User: The target is heat shock protein 15 from Magnetospirillum.

Target sequence: MPDGAMRIDQWLWFARLCKSRGLAQTLIGQGLVRLNRQAVAKAGTPLRPGDEVALPQGRQQLRLKVLALAGRRGPAAEAAGLYLLLDRLPRDDDV

Starting binder: MRRLLRFAREAFEEYKRALRGHLSEEYWASMREDARAIVEEARGEGSARAALRFVVDNLREAARDYVGPDDPEGLRLVDEVYERLLRRVQ

Computed backbone of the complex, before any changes:
């Protein structure tokens, strides 16, 4: 993995945006995760601070900005510092 | 379901015992939340054996991810617990 990046599936899991690592991989495989407005095809796609990520959560679409990477999974307060939530859009999502 | 919950609780405690001193209680509390979610997701598996295997595999991945890459002894301990648990579901 390039310096200053990590796998998007792992980041989603460490950020507690997916409740399992497998669910992150499933969403990506279904084409439901976007990175900088482009659908992510591979779970190992590099992710960097400053990137925008969009993903479904329940019947909502979250759009967020990556603030930091993580070397491991941690408690909720630690995970919340990894991103800034930009939008939560229940009816504007076609994904 | 009672077997799945009991197994998951036992497995979580094996990790906590093996990794004493490696993670704070705040980390264990967070991993316990993950274990509950893993059990709930395992209920969707097609058989009791598949559900138990799902728990074993996903708890290992969670434990490794909480330990992180900078604790190779912790990672080794996770794999030791995993091998024991895997034998119990085979």
């Amino acid at each position: 993995m390039p310096d200053g990046a990590m796998r998007i599936d792992q980041w989603l899991w460490f950020a507690r945006l997916c409740k399992s690592r497998g669910l992150a991989q499933t969403l990506i495989g279904q084409g439901l995760v976007r990175l900088n407005r482009q659908a992510v095809a591979k779970a190992g796609t590099p992710l960097r601070p400053g990137d925008e990520v969009a993903l479904p959560q329940g019947r909502q679409q979250l759009r967020l900005k990556v603030l930091a990477l993580a070397g491991r999974r941690g408690p909720a307060a630690e995970a919340a510092g990894l991103y800034l939530l930009l939008d939560r859009l229940p009816r504007d999502d076609d994904v | 379901m009672r077997r799945l919950l009991r197994f998951a609780r036992e497995a979580f405690e094996e990790y906590k015992r093996a990794l004493r001193g490696h993670l704070s209680e705040e980390y264990w509390a967070s991993m316990r939340e993950d274990a509950r979610a893993i059990v709930e997701e395992a209920r969707g598996e097609g058989s009791a054996r598949a559900a138990l295997r799902f728990v074993v595999d996903n708890l290992r991945e969670a434990a490794r991810d909480y330990v992180g890459p900078d604790d190779p002894e912790g990672l080794r301990l996770v794999d030791e617990v995993y091998e024991r648990l895997l034998r119990r579901v085979q």

Expert: All structures and changes in binding discussed here are predicted, not measured.

User: The binder's D70 sits in a loop, with no steady target contact. With D70A, would the binder be predicted to hold on more firmly?

Expert: Yes, more firmly, so this variant becomes the running best. A70 makes no steady contact either, leaving the predicted gain unexplained.

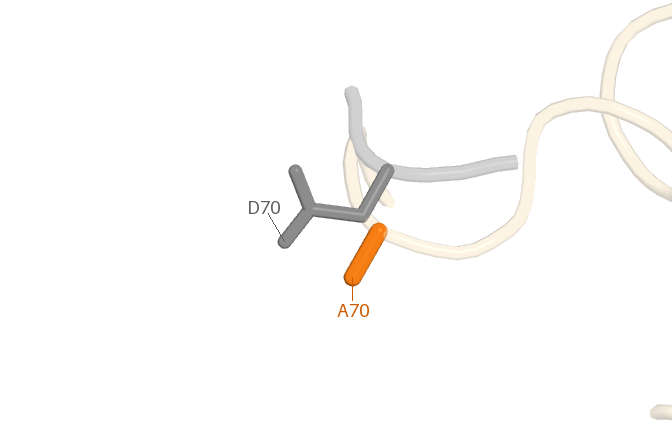
D70A, with no target residue near enough to draw; close-ups show the old side chain in gray, the new in orange and target residues in blue. Only one of the repeated predictions is pictured each time, with dashes for its possible hydrogen bonds; the description keeps to bonds found in a majority of the models.

User: E26, in the binder's second helix, rests against the target's P75. Does E26A strengthen predicted binding?

Expert: No, predicted binding gets much weaker, and no reliable bound arrangement emerges. Alanine is probably too short to cover the proline ring as glutamate's carbon chain does.

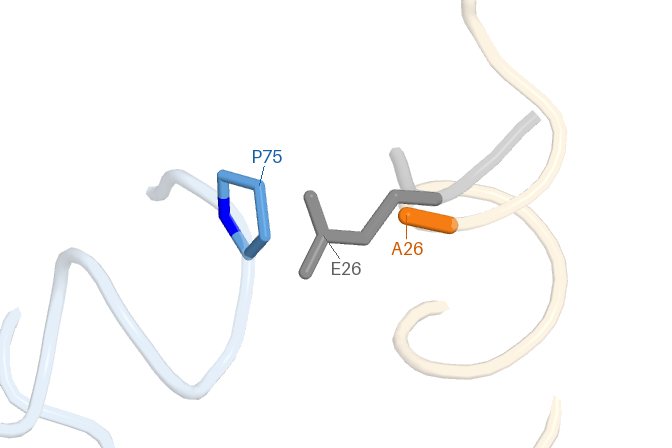
E26A beside the target's P75.

User: Y66, in the binder's third helix, hydrogen bonds to the target's R16 and R73 and lies against R73 and G74. Is Y66Q predicted to be better, worse or the same as the running best?

Expert: Far worse, with the binder's placement uncertain. Glutamine can form hydrogen bonds, but it lacks the flat ring that seems to fit this target loop.

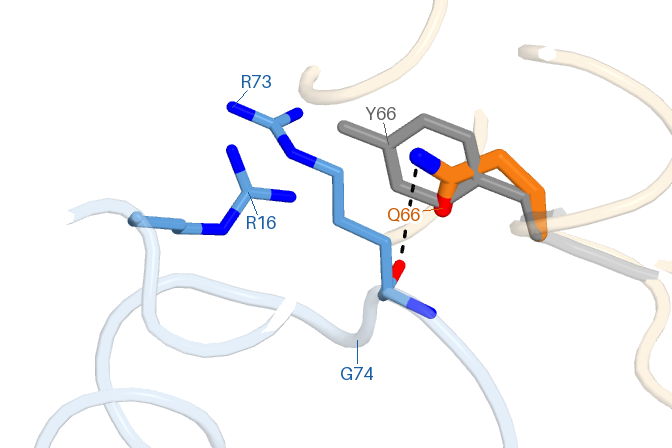
Y66Q with the target's R16, R73 and G74.

User: The binder's neighboring D65 hydrogen bonds to the target's W13, contacts F14, forms a salt bridge with R21 and makes a backbone-to-backbone hydrogen bond with R73. Would D65P give a firmer predicted hold?

Expert: No, a far looser one, without a dependable bound structure. Proline removes the carboxylate and may also distort the helix where its backbone meets the target.

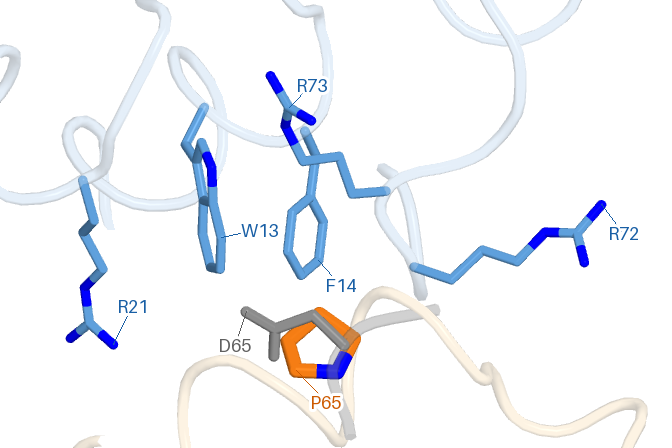
D65P among the target's W13, F14, R21, R72 and R73.

User: A62, in the same binder helix, only grazes the target's W13. Does A62N strengthen binding in the prediction?

Expert: No, predicted binding gets much weaker. N62 still only grazes W13, and the salt bridge between the binder's E61 and the target's R21 disappears. A polar amide may be a poor neighbor for the tryptophan ring.

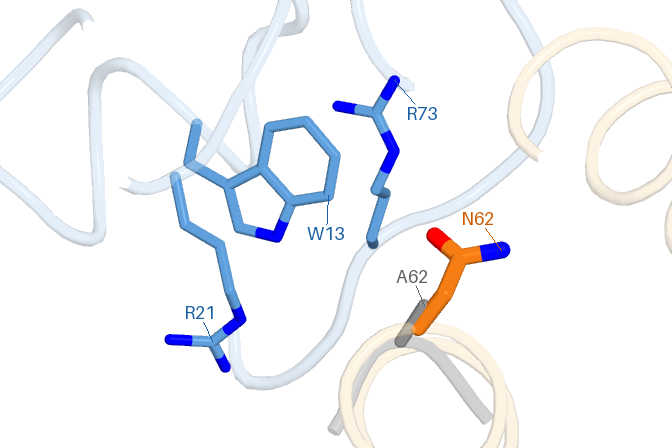
A62N near the target's W13, R21 and R73.

User: E41, in the binder's second helix, hydrogen bonds to the target's S20. How is E41R expected to compare with the running best?

Expert: It is far worse, and no trustworthy complex is predicted. Arginine cannot accept a hydrogen bond as glutamate does, and its positive charge probably clashes with this arginine-rich surface.

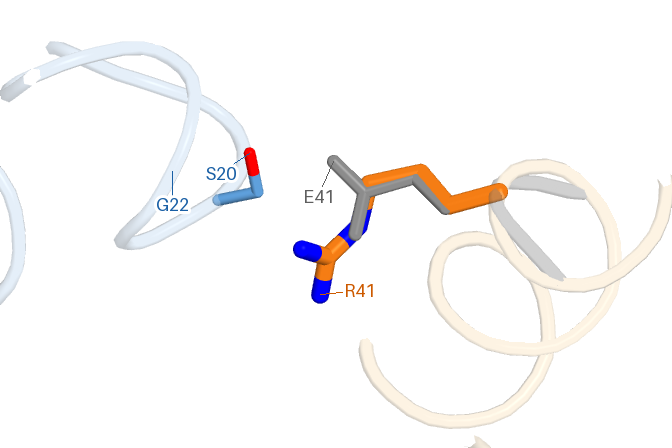
E41R overlaid on the earlier complex, by the target's S20 and G22.

User: The binder's loop residue P69 brushes the target's G71. Would P69T be expected to hold the target more firmly?

Expert: No, less firmly in the prediction. T69 brushes G71 too, so the contacts offer no explanation. Proline's stiffness may help shape the binder's loop.

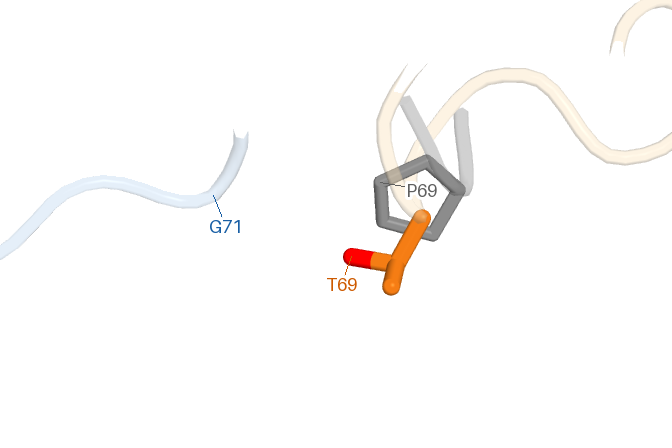
P69T near the target's G71.

User: Y27, in the binder's second helix, hydrogen bonds to the target's R72 and E78 and nestles against R72, G74 and P75. Does Y27R strengthen predicted binding?

Expert: No, predicted binding gets much weaker. The binder settles in a different position, with R27 hydrogen bonded to the target's Q25. Losing the ring and placing a positive charge beside R72 probably both disfavor the original fit.

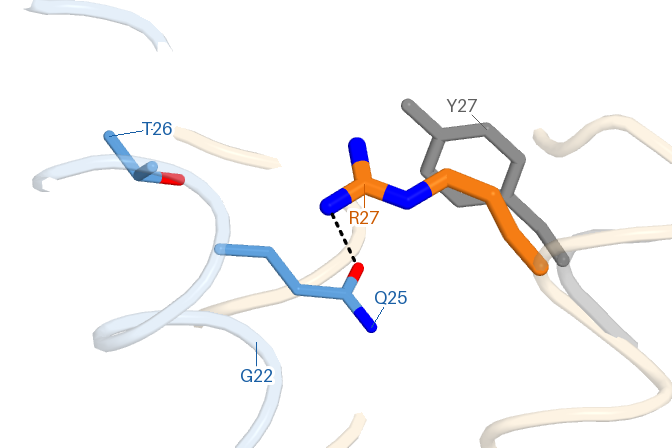
Y27R with the old binder overlaid on the variant's complex, near the target's G22, Q25 and T26.

User: V67, in the binder's third helix, makes only glancing contact with the target's R72. Is V67W predicted to be better, worse or the same?

Expert: Far worse, with no convincing placement on the target. Such a light contact explains little, though tryptophan's bulk could disturb the binder's own packing.

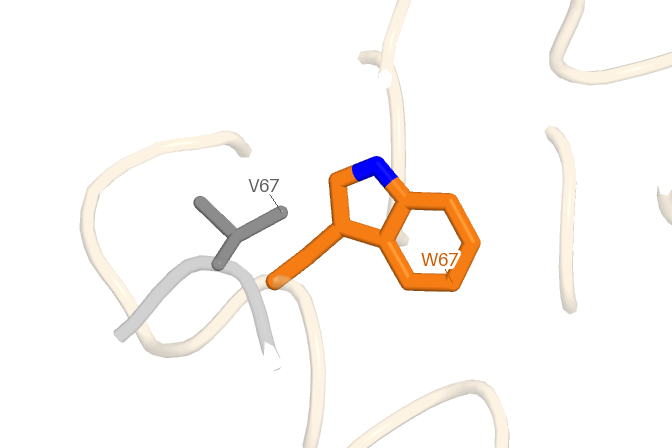
V67W, with no target residue near enough to draw.

User: Back at the binder's Y66, which contacts the target's R16, R73 and G74, would Y66D tighten the predicted hold?

Expert: No, it loosens it greatly, and the docking becomes unreliable. A negative charge might suit two arginines, but aspartate, like glutamine, presumably cannot replace tyrosine's reach and ring surface.

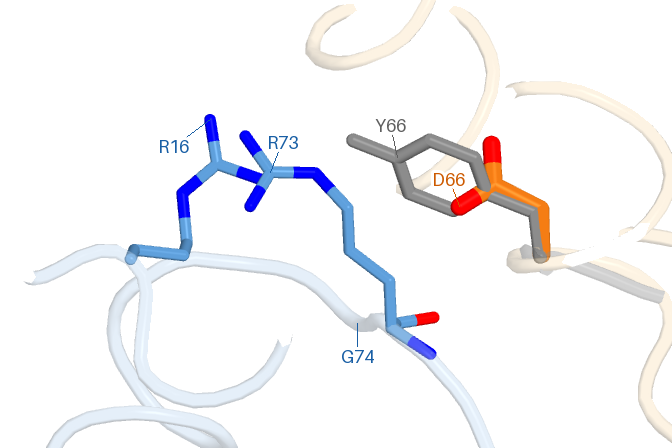
Y66D overlaid on the earlier complex, with the target's R16, R73 and G74.

User: S30, in the binder's second helix, lightly touches the target's R16, P75 and A76. Does S30E strengthen computed binding?

Expert: No, computed binding gets much weaker, with no well-defined complex. Even with R16 nearby to attract it, glutamate may be too large for the space.

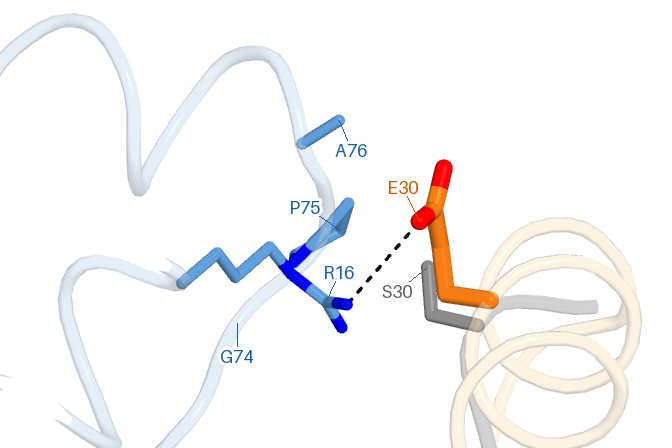
S30E beside the target's R16, G74, P75 and A76.

User: D34, a turn further along that binder helix, forms salt bridges with the target's R16 and R73 and leans on W13. How is D34F predicted to compare with the running best?

Expert: Far worse, and where the binder sits becomes unclear. Phenylalanine cannot form either salt bridge, which likely outweighs anything its ring could offer W13.

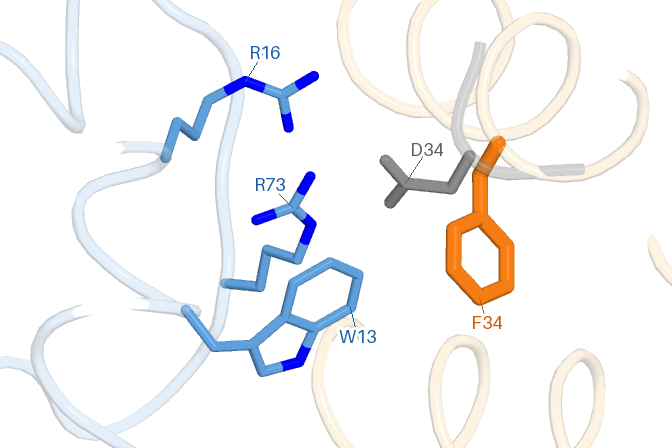
D34F overlaid on the earlier complex, with the target's W13, R16 and R73.

User: The binder's E26 lies against the target's P75. Would E26F be predicted to grip more firmly?

Expert: No, far less firmly, and no credible binding arrangement appears. Aromatic rings often stack well on proline, yet this one does not substitute. Since alanine also fares badly, glutamate's flexible length or its charge may be what matters.

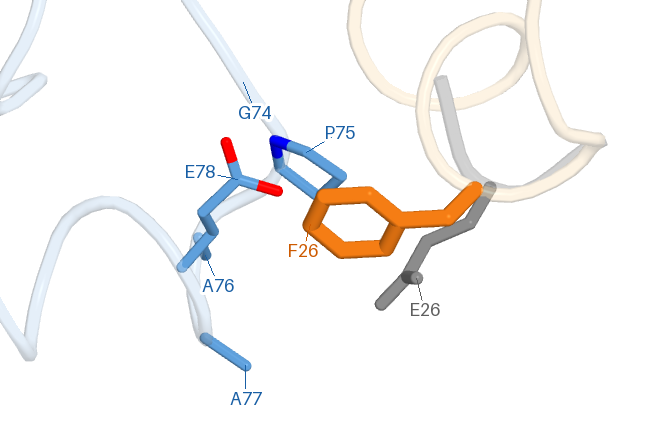
E26F overlaid on the earlier complex, along the target's G74 to E78.

User: Does S30Q, at the binder's serine bordering the target's R16, P75 and A76, strengthen predicted binding?

Expert: No, predicted binding gets much weaker, and the placement is again doubtful. Glutamine is about glutamate's size but neutral, which points to crowding more than charge.

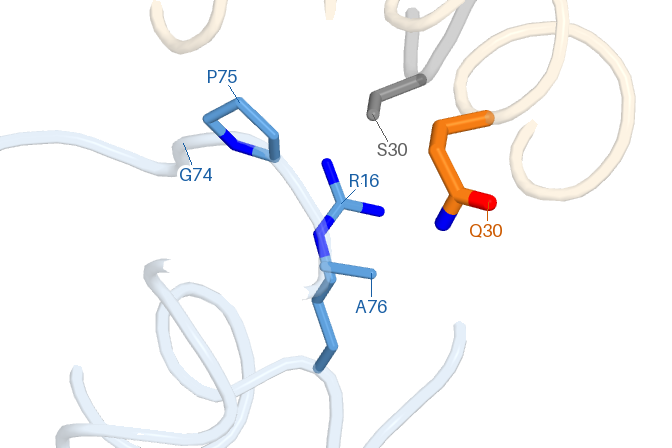
S30Q beside the target's R16, G74, P75 and A76.

User: The binder's Y27 spans the target's R72, G74, P75 and E78. Is Y27N expected to be better, worse or the same?

Expert: Far worse, with no secure fit predicted. Asparagine is probably too short to reach both hydrogen bond partners, and like arginine it has no ring to lay on the loop.

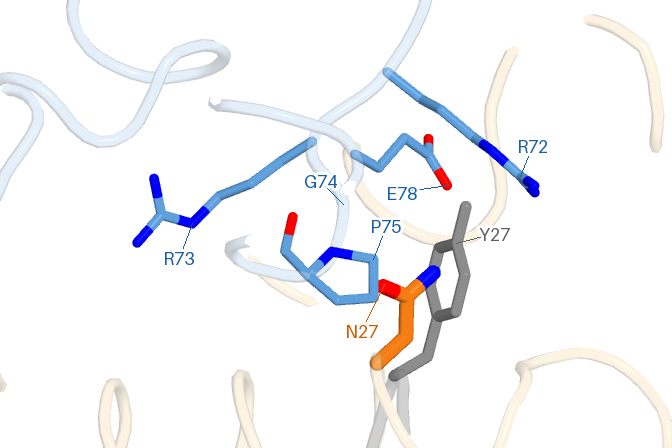
Y27N overlaid on the earlier complex, with the target's R72 to P75 and E78.

User: The binder's D34 pairs with the target's R16 and R73, next to W13. Would D34I give a firmer modelled hold?

Expert: No, a far weaker one, with the bound structure in doubt. Two differently shaped hydrophobic residues now fare badly here, suggesting that the arginines need a negative partner.

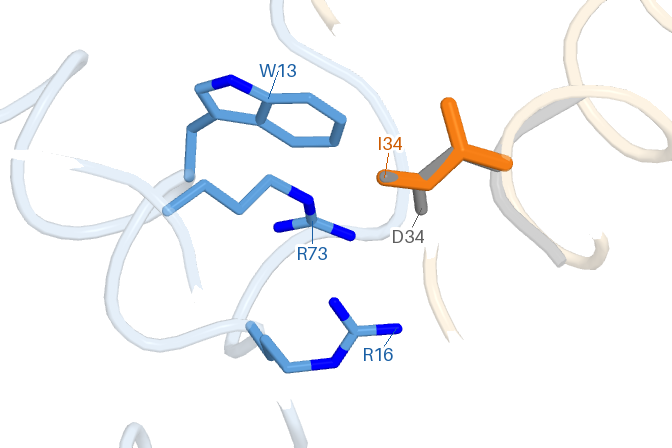
D34I overlaid on the earlier complex, with the target's W13, R16 and R73.

User: The binder's D65 engages the target's W13, F14, R21 and R73. Does D65N strengthen predicted binding?

Expert: No, predicted binding gets much weaker, and the binder has no reliable position. Asparagine keeps nearly the same shape and an ordinary backbone, so the negative charge that pairs with R21 looks essential.

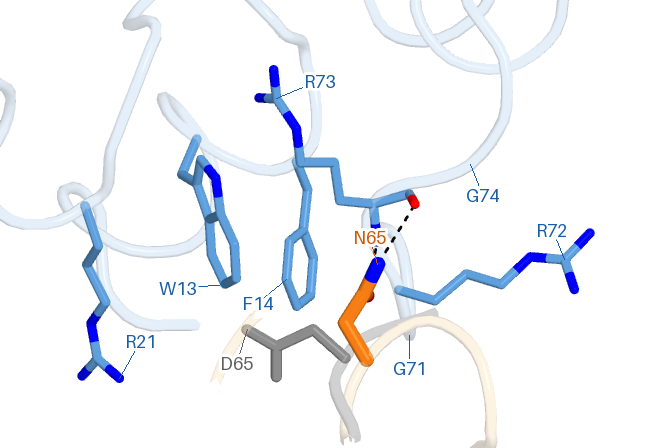
D65N among the target's W13, F14, R21 and G71 to G74.

User: What about S30W, where the binder's serine skims the target's R16, P75 and A76? Is it predicted to be better, worse or the same?

Expert: Far worse, without a believable complex. Charged, neutral polar and aromatic replacements all do poorly, and all are larger than serine, so the light contacts probably mark a tight space.

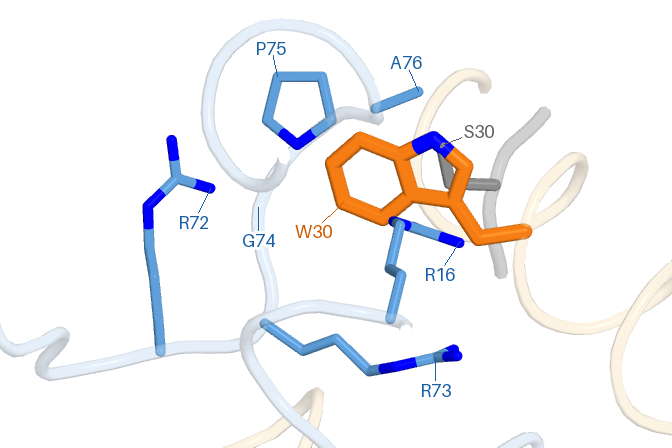
S30W with the target's R16 and R72 to A76.

User: The binder's A62 just reaches the target's W13. With A62L, would the predicted hold be firmer?

Expert: Yes, firmer, and this variant becomes the running best. L62 now packs against W13. The binder's E33 loses its salt bridge to the target's R16, and its Y66 loses the hydrogen bond to R73, but the added hydrophobic contact apparently outweighs both. Asparagine is similar in size, so leucine's nonpolar character probably makes the difference.

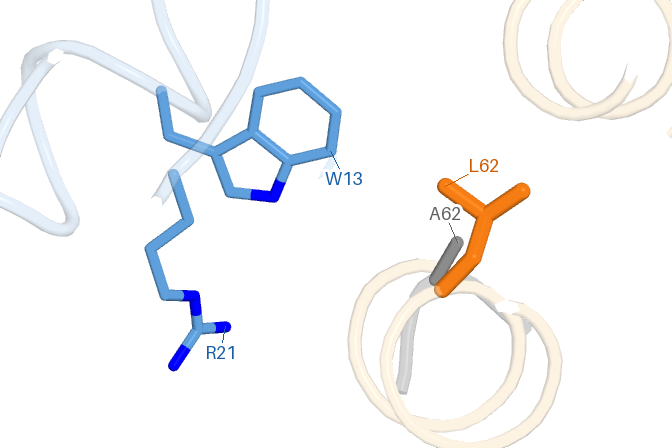
A62L near the target's W13 and R21.

User: Which design is best overall?

Expert: The one carrying D70A+A62L. It is predicted to bind far better than the starting binder, and its interface is modelled with confidence.

Final binder: MRRLLRFAREAFEEYKRALRGHLSEEYWASMREDARAIVEEARGEGSARAALRFVVDNLRELARDYVGPADPEGLRLVDEVYERLLRRVQ

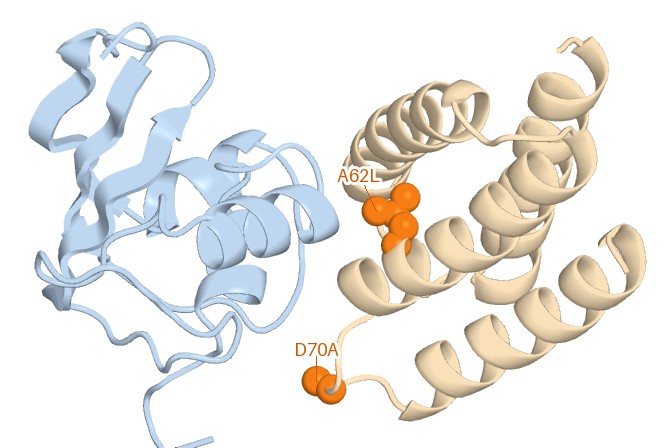
The whole final complex, with the target pale blue, the binder pale orange and the side chains that differ from the start as orange spheres.

User: What does this target want from a binder?

Expert: The predictions favor negative charges facing its arginines: the binder's D34 against the target's R16 and R73, and D65 against R21, where it also contacts W13 and F14. They favor tyrosines along the target's R72 to P75 loop, with the binder's Y27 hydrogen bonding to R72 and E78, and Y66 to R16. The target's W13 is best met by a hydrophobic leucine at binder position 62, and its P75 by glutamate at 26.

Elsewhere on the binder, the predictions favor a small serine at 30, glutamate over arginine at 41, proline over threonine at 69 and, for unclear reasons, alanine over aspartate at 70. They argue against neutralizing D34 or D65, giving up either tyrosine ring, putting asparagine at 62, or adding bulk at 30 or 67.